# A nanobody against an Exiguobacterium UspA domain, position by position

The starting design is a nanobody (VHH) that lies across strands and neighboring helices of a UspA domain-containing protein from Exiguobacterium.

Target sequence: MGKVFLAADGSAHSKRALEKAIQLAKASDASIDIVHVVSAKESKEAALNSTGKIDLETKRQQMLQPLFDQIVAAGLEYEYIELRGEPDIELVKYANHQPYEYVVVGSRGLNTFQEFVLGSVSHKLAKRALAPVIIVK

Starting nanobody: EVKLVESGGGLVQPGGSLRLSCAASGFTFSIFRMGWYRQTPGKQRDLVADIKQSGTPNYGDSVKGRFTISRDNTKNTVYLQMNSLKPEDTAVYYCARGFIYPEASEDYWGQGTQVTVSS

This is the structural model for those sequences.
Amino acid sequence: MGKVFLAADGSAHSKRALEKAIQLAKASDASIDIVHVVSAKESKEAALNSTGKIDLETKRQQMLQPLFDQIVAAGLEYEYIELRGEPDIELVKYANHQPYEYVVVGSRGLNTFQEFVLGSVSHKLAKRALAPVIIVK
Amino acid sequence: EVKLVESGGGLVQPGGSLRLSCAASGFTFSIFRMGWYRQTPGKQRDLVADIKQSGTPNYGDSVKGRFTISRDNTKNTVYLQMNSLKPEDTAVYYCARGFIYPEASEDYWGQGTQVTVSS
Repeated sequence: MGKVFLAADGSAHSKRALEKAIQLAKASDASIDIVHVVSAKESKEAALNSTGKIDLETKRQQMLQPLFDQIVAAGLEYEYIELRGEPDIELVKYANHQPYEYVVVGSRGLNTFQEFVLGSVSHKLAKRALAPVIIVK
Repeated sequence: EVKLVESGGGLVQPGGSLRLSCAASGFTFSIFRMGWYRQTPGKQRDLVADIKQSGTPNYGDSVKGRFTISRDNTKNTVYLQMNSLKPEDTAVYYCARGFIYPEASEDYWGQGTQVTVSS
């Protein structure tokens, strides 16, 4: 049974990327590895807010819950992998630690001038991932 | 703020049984693989069993057929039923969240519970 790698951050771009990942996983009879890297900035924010009202880790995980539900509803299995470090480094390392059928990643989110800016993650995955990379707009 | 609290360890005679529990809080339990690992002094932690979100278990070779891992997502708890215990099962048992990847830092572990199998 093969695997499809999905880089996820809970954004609208991740949701469209998931739809493609599901399509590819069904076609390949594969499961989906959903991989999120908690950056140093996210870790610092989580630590600062953990003494407050809302745990940012729990909030992020709850925001991702609809993605997991969608995978299960499609009749597929998934694994959620949470890594820590620099996203472009850790995602490439994990994408190459085993053979994936596809590496699926969304485009970057909004910037001040343009809607489609290729971020460092999608650039690094396209450059260094061993599996075919699908960048979903 | 992730908390994993193990319980149920103790002293038991060879052939006996123990049931370990791990109460989890501070994260969305239902979306993570959960696992039990064990460690003897001076050695690395070894996988005992883990269990997917779906309930699908995986066992280390030395415990297969004797131990059963299970989870209750409504109680945020993972269990390890340990039957036919042997002296070599003596260790500190740790509950863990997620897939333990050697090069990943930031693994989440409980404090451990001692299991001693001795006549």

Numbering runs sequentially along each chain, with no antibody scheme applied. In the nanobody's CDR1, Thr28, Ile31 and Phe32 gather around Gln61 on a target helix. Nanobody Arg33 and Lys52 form salt bridges with Glu79 and Glu77, respectively, on a target strand. In CDR3, Arg97 pairs with target Glu82, Glu106 and Tyr108 meet target Arg84, and Tyr101 rests against target Tyr94 and His97.

All structures and binding effects here are computed, and none has been checked in the lab. Each candidate is built from and compared with the current lead, meaning the best design so far.

## CDR1 and the helix around target Gln61

The first candidate, F27T, ranks lower than the starting design. Nanobody Phe27 only grazes target Thr58 and Gln61, yet with threonine there the complex cannot be modeled reliably. Such light contacts hardly explain that. The ring may instead support the shape of CDR1, as it often does in antibody domains.

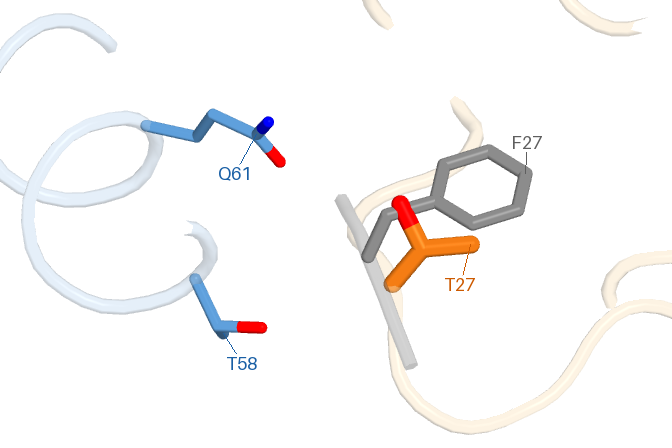
F27T laid onto the starting pose near target Thr58 and Gln61, with the old side chain in gray, the new one in orange and target residues in blue. Throughout, dashed lines are the polar contacts of just the one model drawn; the text goes by what most predictions agree on, which may be fewer bonds.

T28I outperforms the starting design in silico and becomes the current lead. Threonine hydrogen-bonds to target Gln61 through both its backbone and its side chain. Isoleucine gives up the side-chain bond, keeps the backbone one, and lies against target Gln62 as well as Gln61. Glutamine has a nonpolar stretch below its amide, so broader packing here is plausibly worth more than the hydroxyl.

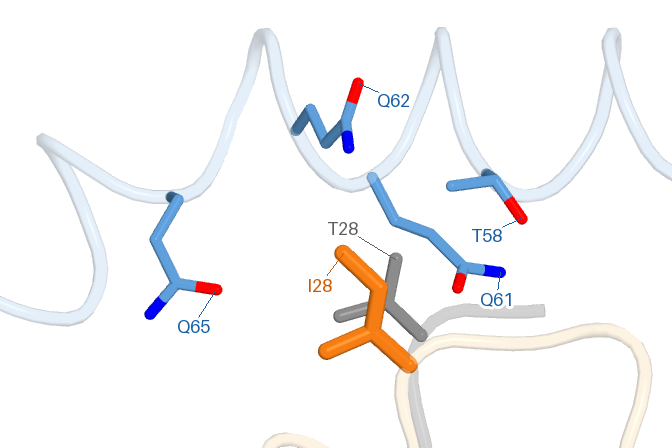
T28I beside target Thr58, Gln61, Gln62 and Gln65.

With I31D, the candidate is inferior by the score, so Ile31 stays. The isoleucine nestles against target Gln61, Phe68 and Tyr80, whereas the aspartate variant has no dependable placement. A likely reason is that a carboxylate pays heavily for shedding water on a largely aromatic patch.

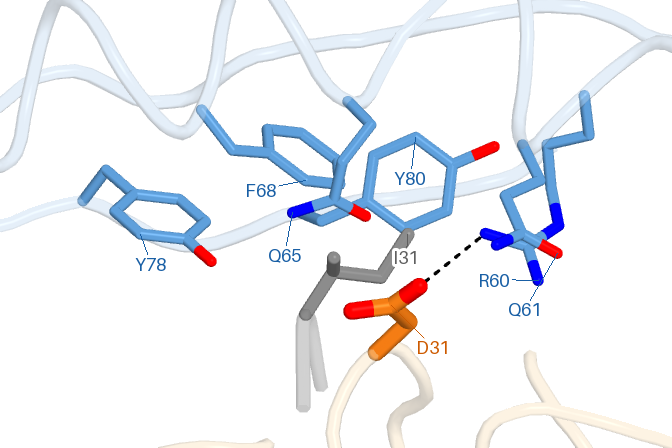
I31D among target residues including Gln61, Phe68, Tyr78 and Tyr80.

## CDR3 near target Glu79

F99V ranks higher and is carried forward alongside T28I. Despite its size, Phe99 merely brushes target Tyr94. Valine settles against target Glu79, and farther along CDR3, Ser105 gains a hydrogen bond to the backbone of target Arg84. The smaller side chain may let the loop seat more comfortably on the strands.

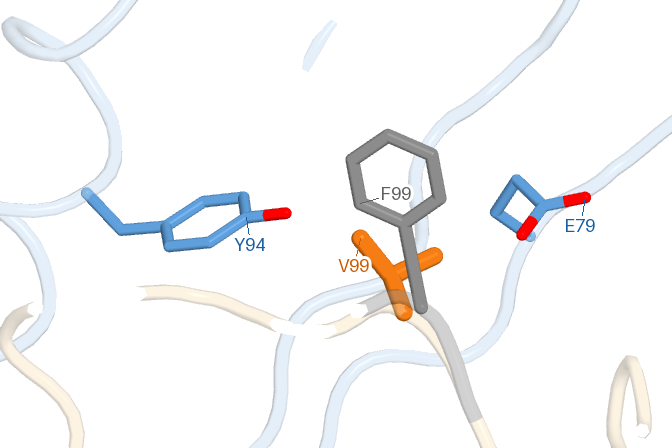
F99V with target Glu79 and Tyr94.

## The CDR1 and CDR2 side

F27E underperforms the current lead in silico and is dropped. In place of phenylalanine's light contacts, glutamate forms a salt bridge with target Lys53, but it also sits near the like charge of target Glu57. The pose shifts, and nanobody Ile28 moves onto Glu57, losing its backbone bond to Gln61 and its packing with Gln61 and Gln62. Nanobody Ser30 gains a hydrogen bond to target Gln61 and Phe32 gains contact with target Glu82, apparently too little to compensate.

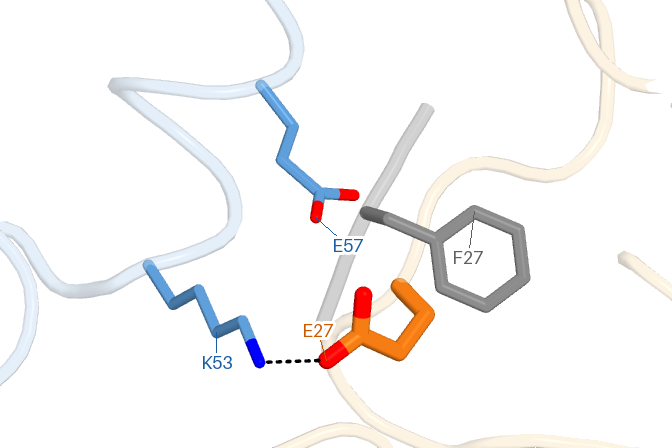
F27E near target Lys53 and Glu57, with the old binder laid onto the new pose.

S54H ranks about level with the current lead, which keeps its serine. Ser54 in CDR2 only skims target Glu77, and histidine finds no lasting partner. Neighboring nanobody Gln53 picks up a hydrogen bond to the backbone of target Tyr78, with no clear benefit. Position 54 looks peripheral.

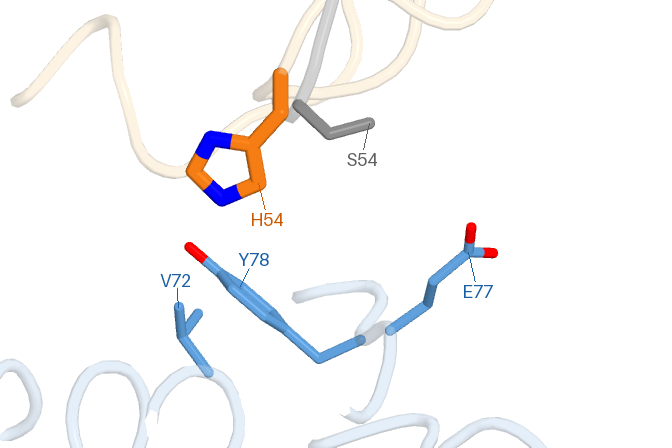
S54H with target Val72, Glu77 and Tyr78.

I31F ranks lower and is not kept. Phenylalanine retains isoleucine's contacts with target Gln61 and Phe68 and reaches Gln65, but loses Tyr80. Over in CDR3, Tyr101 also loses touch with target Leu83. An aromatic patch does not automatically call for another ring, and this one may simply be the wrong shape for the space.

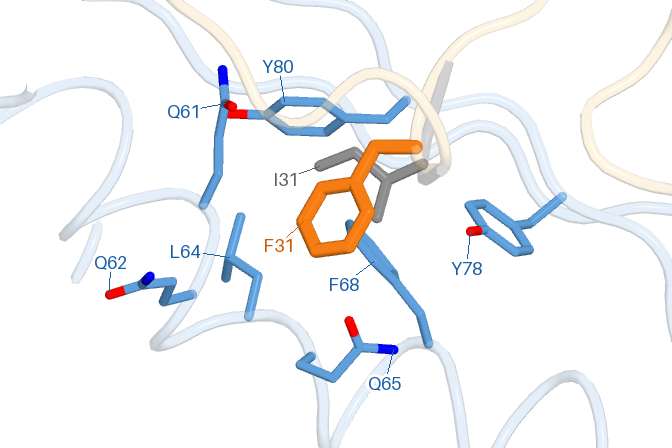
I31F among target residues including Gln61, Gln65, Phe68 and Tyr80.

## CDR3 across the strands and the Tyr94 helix

By the score, E106Y is far inferior to the current lead, so the glutamate stays. Glu106 lies along target Arg84 and forms a salt bridge with it. With tyrosine, no trustworthy pose emerges. Rings can stack on arginine in principle, but the result suggests that this site depends on the negative charge.

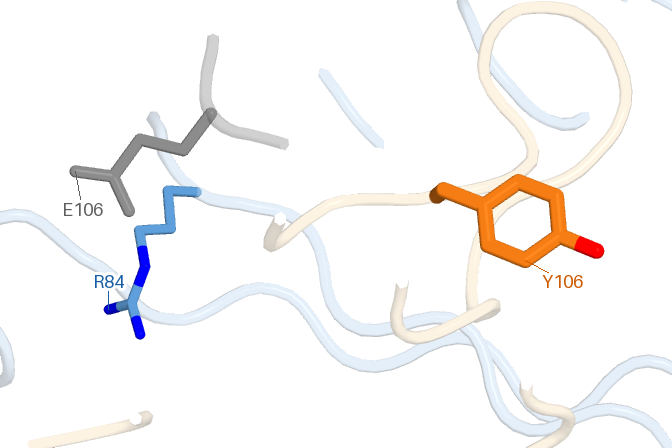
E106Y laid onto the earlier design's pose beside target Arg84.

V99Y underperforms in silico, leaving valine in place. Both side chains contact target Glu79, so the contacts alone do not explain the difference. Since valine also outranks phenylalanine, a reasonable inference is that aromatic bulk fits poorly at this point in the loop.

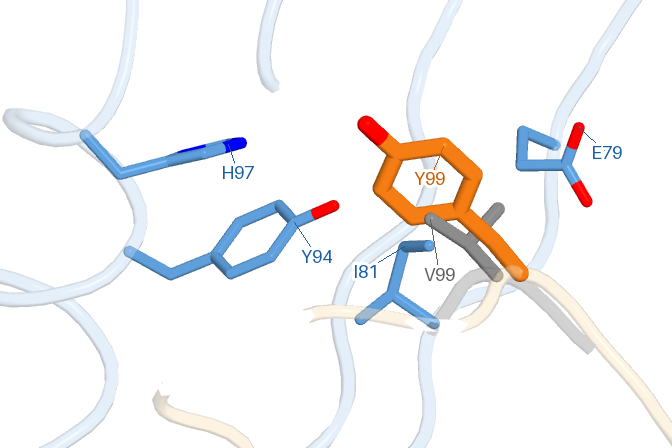
V99Y with target Glu79, Ile81, Tyr94 and His97.

The Y101R candidate ranks lower and is set aside. In the current lead, Tyr101 spans target Leu83, Tyr94 and His97. Arginine still reaches Tyr94 and His97 but lets go of Leu83. A flexible, charged side chain is probably a poorer match for this surface than a broad, rigid ring.

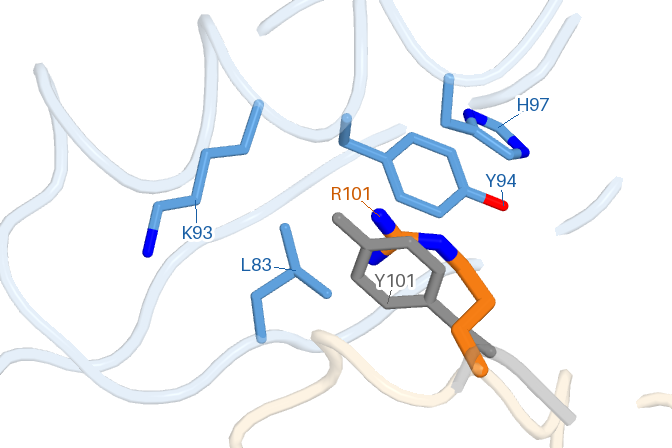
Y101R with target Leu83, Lys93, Tyr94 and His97.

## CDR1 from target Glu57 to Phe68

I31M is inferior by the score and is not retained. Methionine preserves the contacts with target Gln61, Phe68 and Tyr80 and adds Gln65, while nanobody Tyr108 gains a hydrogen bond to target Glu57. However, CDR3 loses both the Tyr101 contact with target Leu83 and the Ser105 bond to target Arg84, and its Arg97 comes close to that same positively charged residue. These distant changes could be responsible, as could the cost of ordering a flexible methionine.

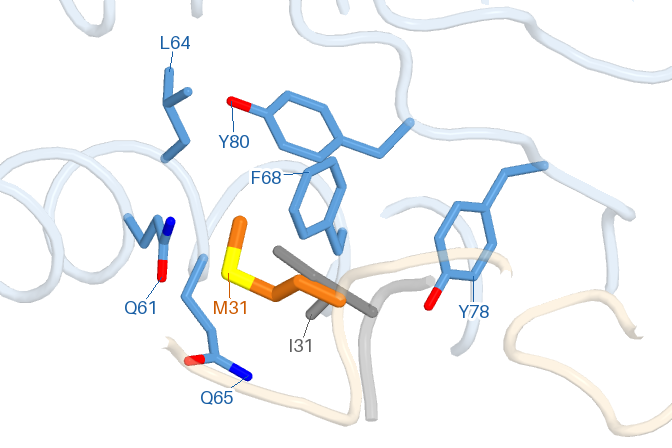
I31M among target residues including Gln61, Gln65, Phe68 and Tyr80.

F27T, now made on the T28I/F99V background, ranks far lower, and Phe27 stays. Where phenylalanine lightly met the helix, threonine hydrogen-bonds to target Glu57. Nanobody Ile28 switches its backbone bond from target Gln61 to Glu57 and trades packing with Gln62 for Glu57. Nanobody Phe32 gains target Glu82, but Ile31 loses target Phe68. As with F27E, a new polar contact comes with a rearranged CDR1 interface, which fits a structural role for the ring.

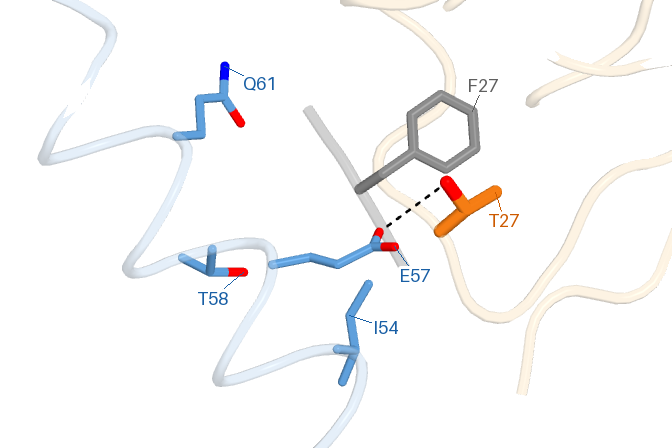
F27T with target Ile54, Glu57, Thr58 and Gln61.

## CDR2 at target Tyr78

Q53N is superior by the score and joins T28I/F99V in the current lead. Glutamine rests against target Tyr78, and asparagine keeps that contact while adding a hydrogen bond to the same residue. The amide chemistry is unchanged, so the gain plausibly comes from a side chain one methylene shorter placing it better.

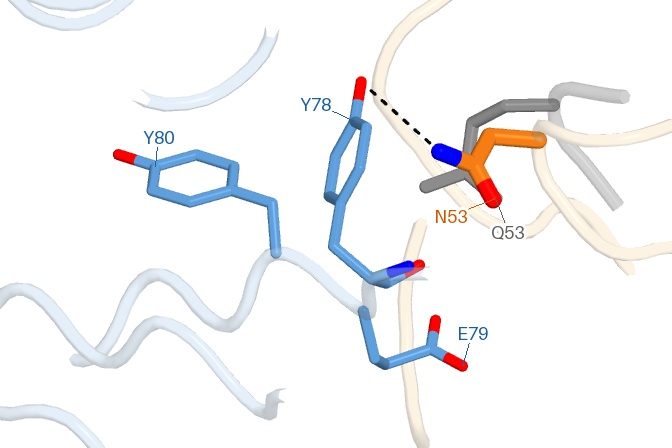
Q53N beside target Tyr78, Glu79 and Tyr80.

## CDR3 at target His97 and Arg84

Y101H underperforms the current lead in silico, so tyrosine remains. In this background Tyr101 leans on target Tyr94 and His97, while histidine makes no consistent contact. Its smaller, more polar ring may not cover the patch. Taken with Y101R, this suggests that neither length nor aromaticity is enough alone.

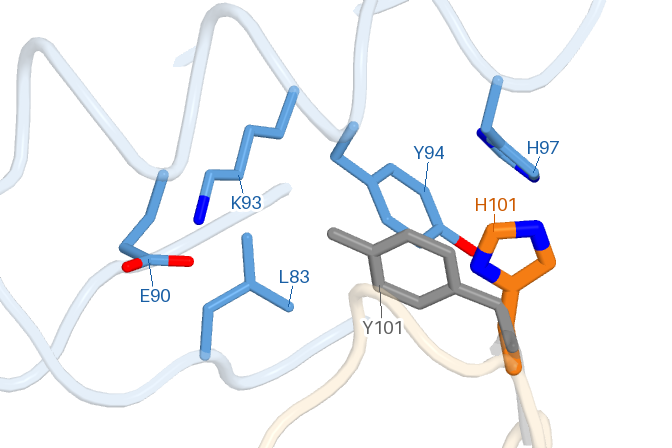
Y101H with target Leu83, Glu90, Lys93, Tyr94 and His97.

E106W ranks far lower and is discarded. Glutamate's salt bridge and packing with target Arg84 disappear, and tryptophan finds no stable contact in exchange. The pose shifts: nanobody Val2 leaves target Glu57, and Ile28 loses target Thr58 and its backbone bond to Gln61. New contacts form from nanobody Lys52, Asn53 and Ile100 to target Glu79, Tyr78 and Glu82, respectively. The charge pair at Arg84 may therefore help position the whole nanobody, although both replacements tried are bulky, so size could also contribute.

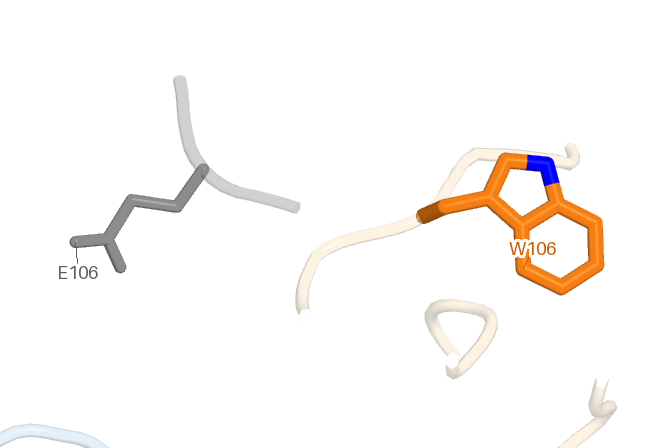
E106W with the old binder laid onto the new pose and no target residues drawn.

## The interface as a whole

The best design overall is T28I/Q53N/F99V. It ranks far higher than the start, and its interface is predicted with confidence.

Final nanobody: EVKLVESGGGLVQPGGSLRLSCAASGFIFSIFRMGWYRQTPGKQRDLVADIKNSGTPNYGDSVKGRFTISRDNTKNTVYLQMNSLKPEDTAVYYCARGVIYPEASEDYWGQGTQVTVSS

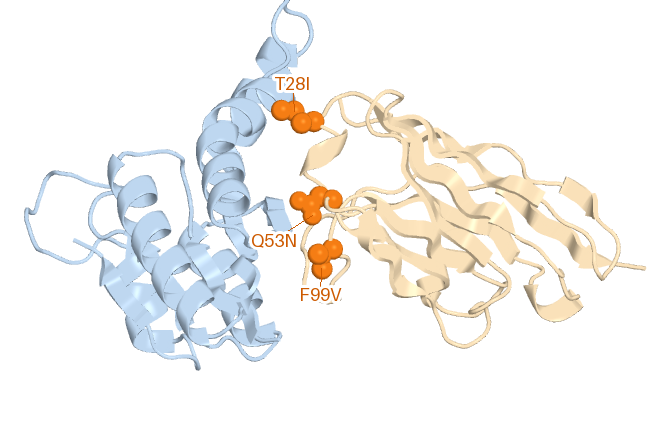
The final complex, with the target in pale blue, the nanobody in pale orange and the side chains changed by T28I/Q53N/F99V as orange spheres.

Around target Gln61, Phe68 and Tyr80, the predictions favor a hydrophobic CDR1 of a particular shape. That means isoleucine at 28 with its backbone bond to Gln61 intact, isoleucine at 31 in preference to aspartate, phenylalanine or methionine, and Phe27 retained despite its slight contact. Nanobody Phe32 completes the patch, though it was never varied.

Along the strands, the modeled interface rests on complementary charges. Nanobody Arg33, Lys52 and Arg97 face target Glu79, Glu77 and Glu82, with Arg97 also reaching Glu57 on the helix. Nanobody Glu106 faces target Arg84, supported by hydrogen bonds from Ser105 and Tyr108. Of these charged binder positions only 106 was mutated, and the predictions strongly favor glutamate there over a large aromatic.

Elsewhere on the binder they favor a short amide at 53, a compact valine over a ring at 99, and tyrosine over arginine or histidine at 101. They disfavor mutations that gain a new polar contact while pulling Ile28 away from its backbone bond to target Gln61.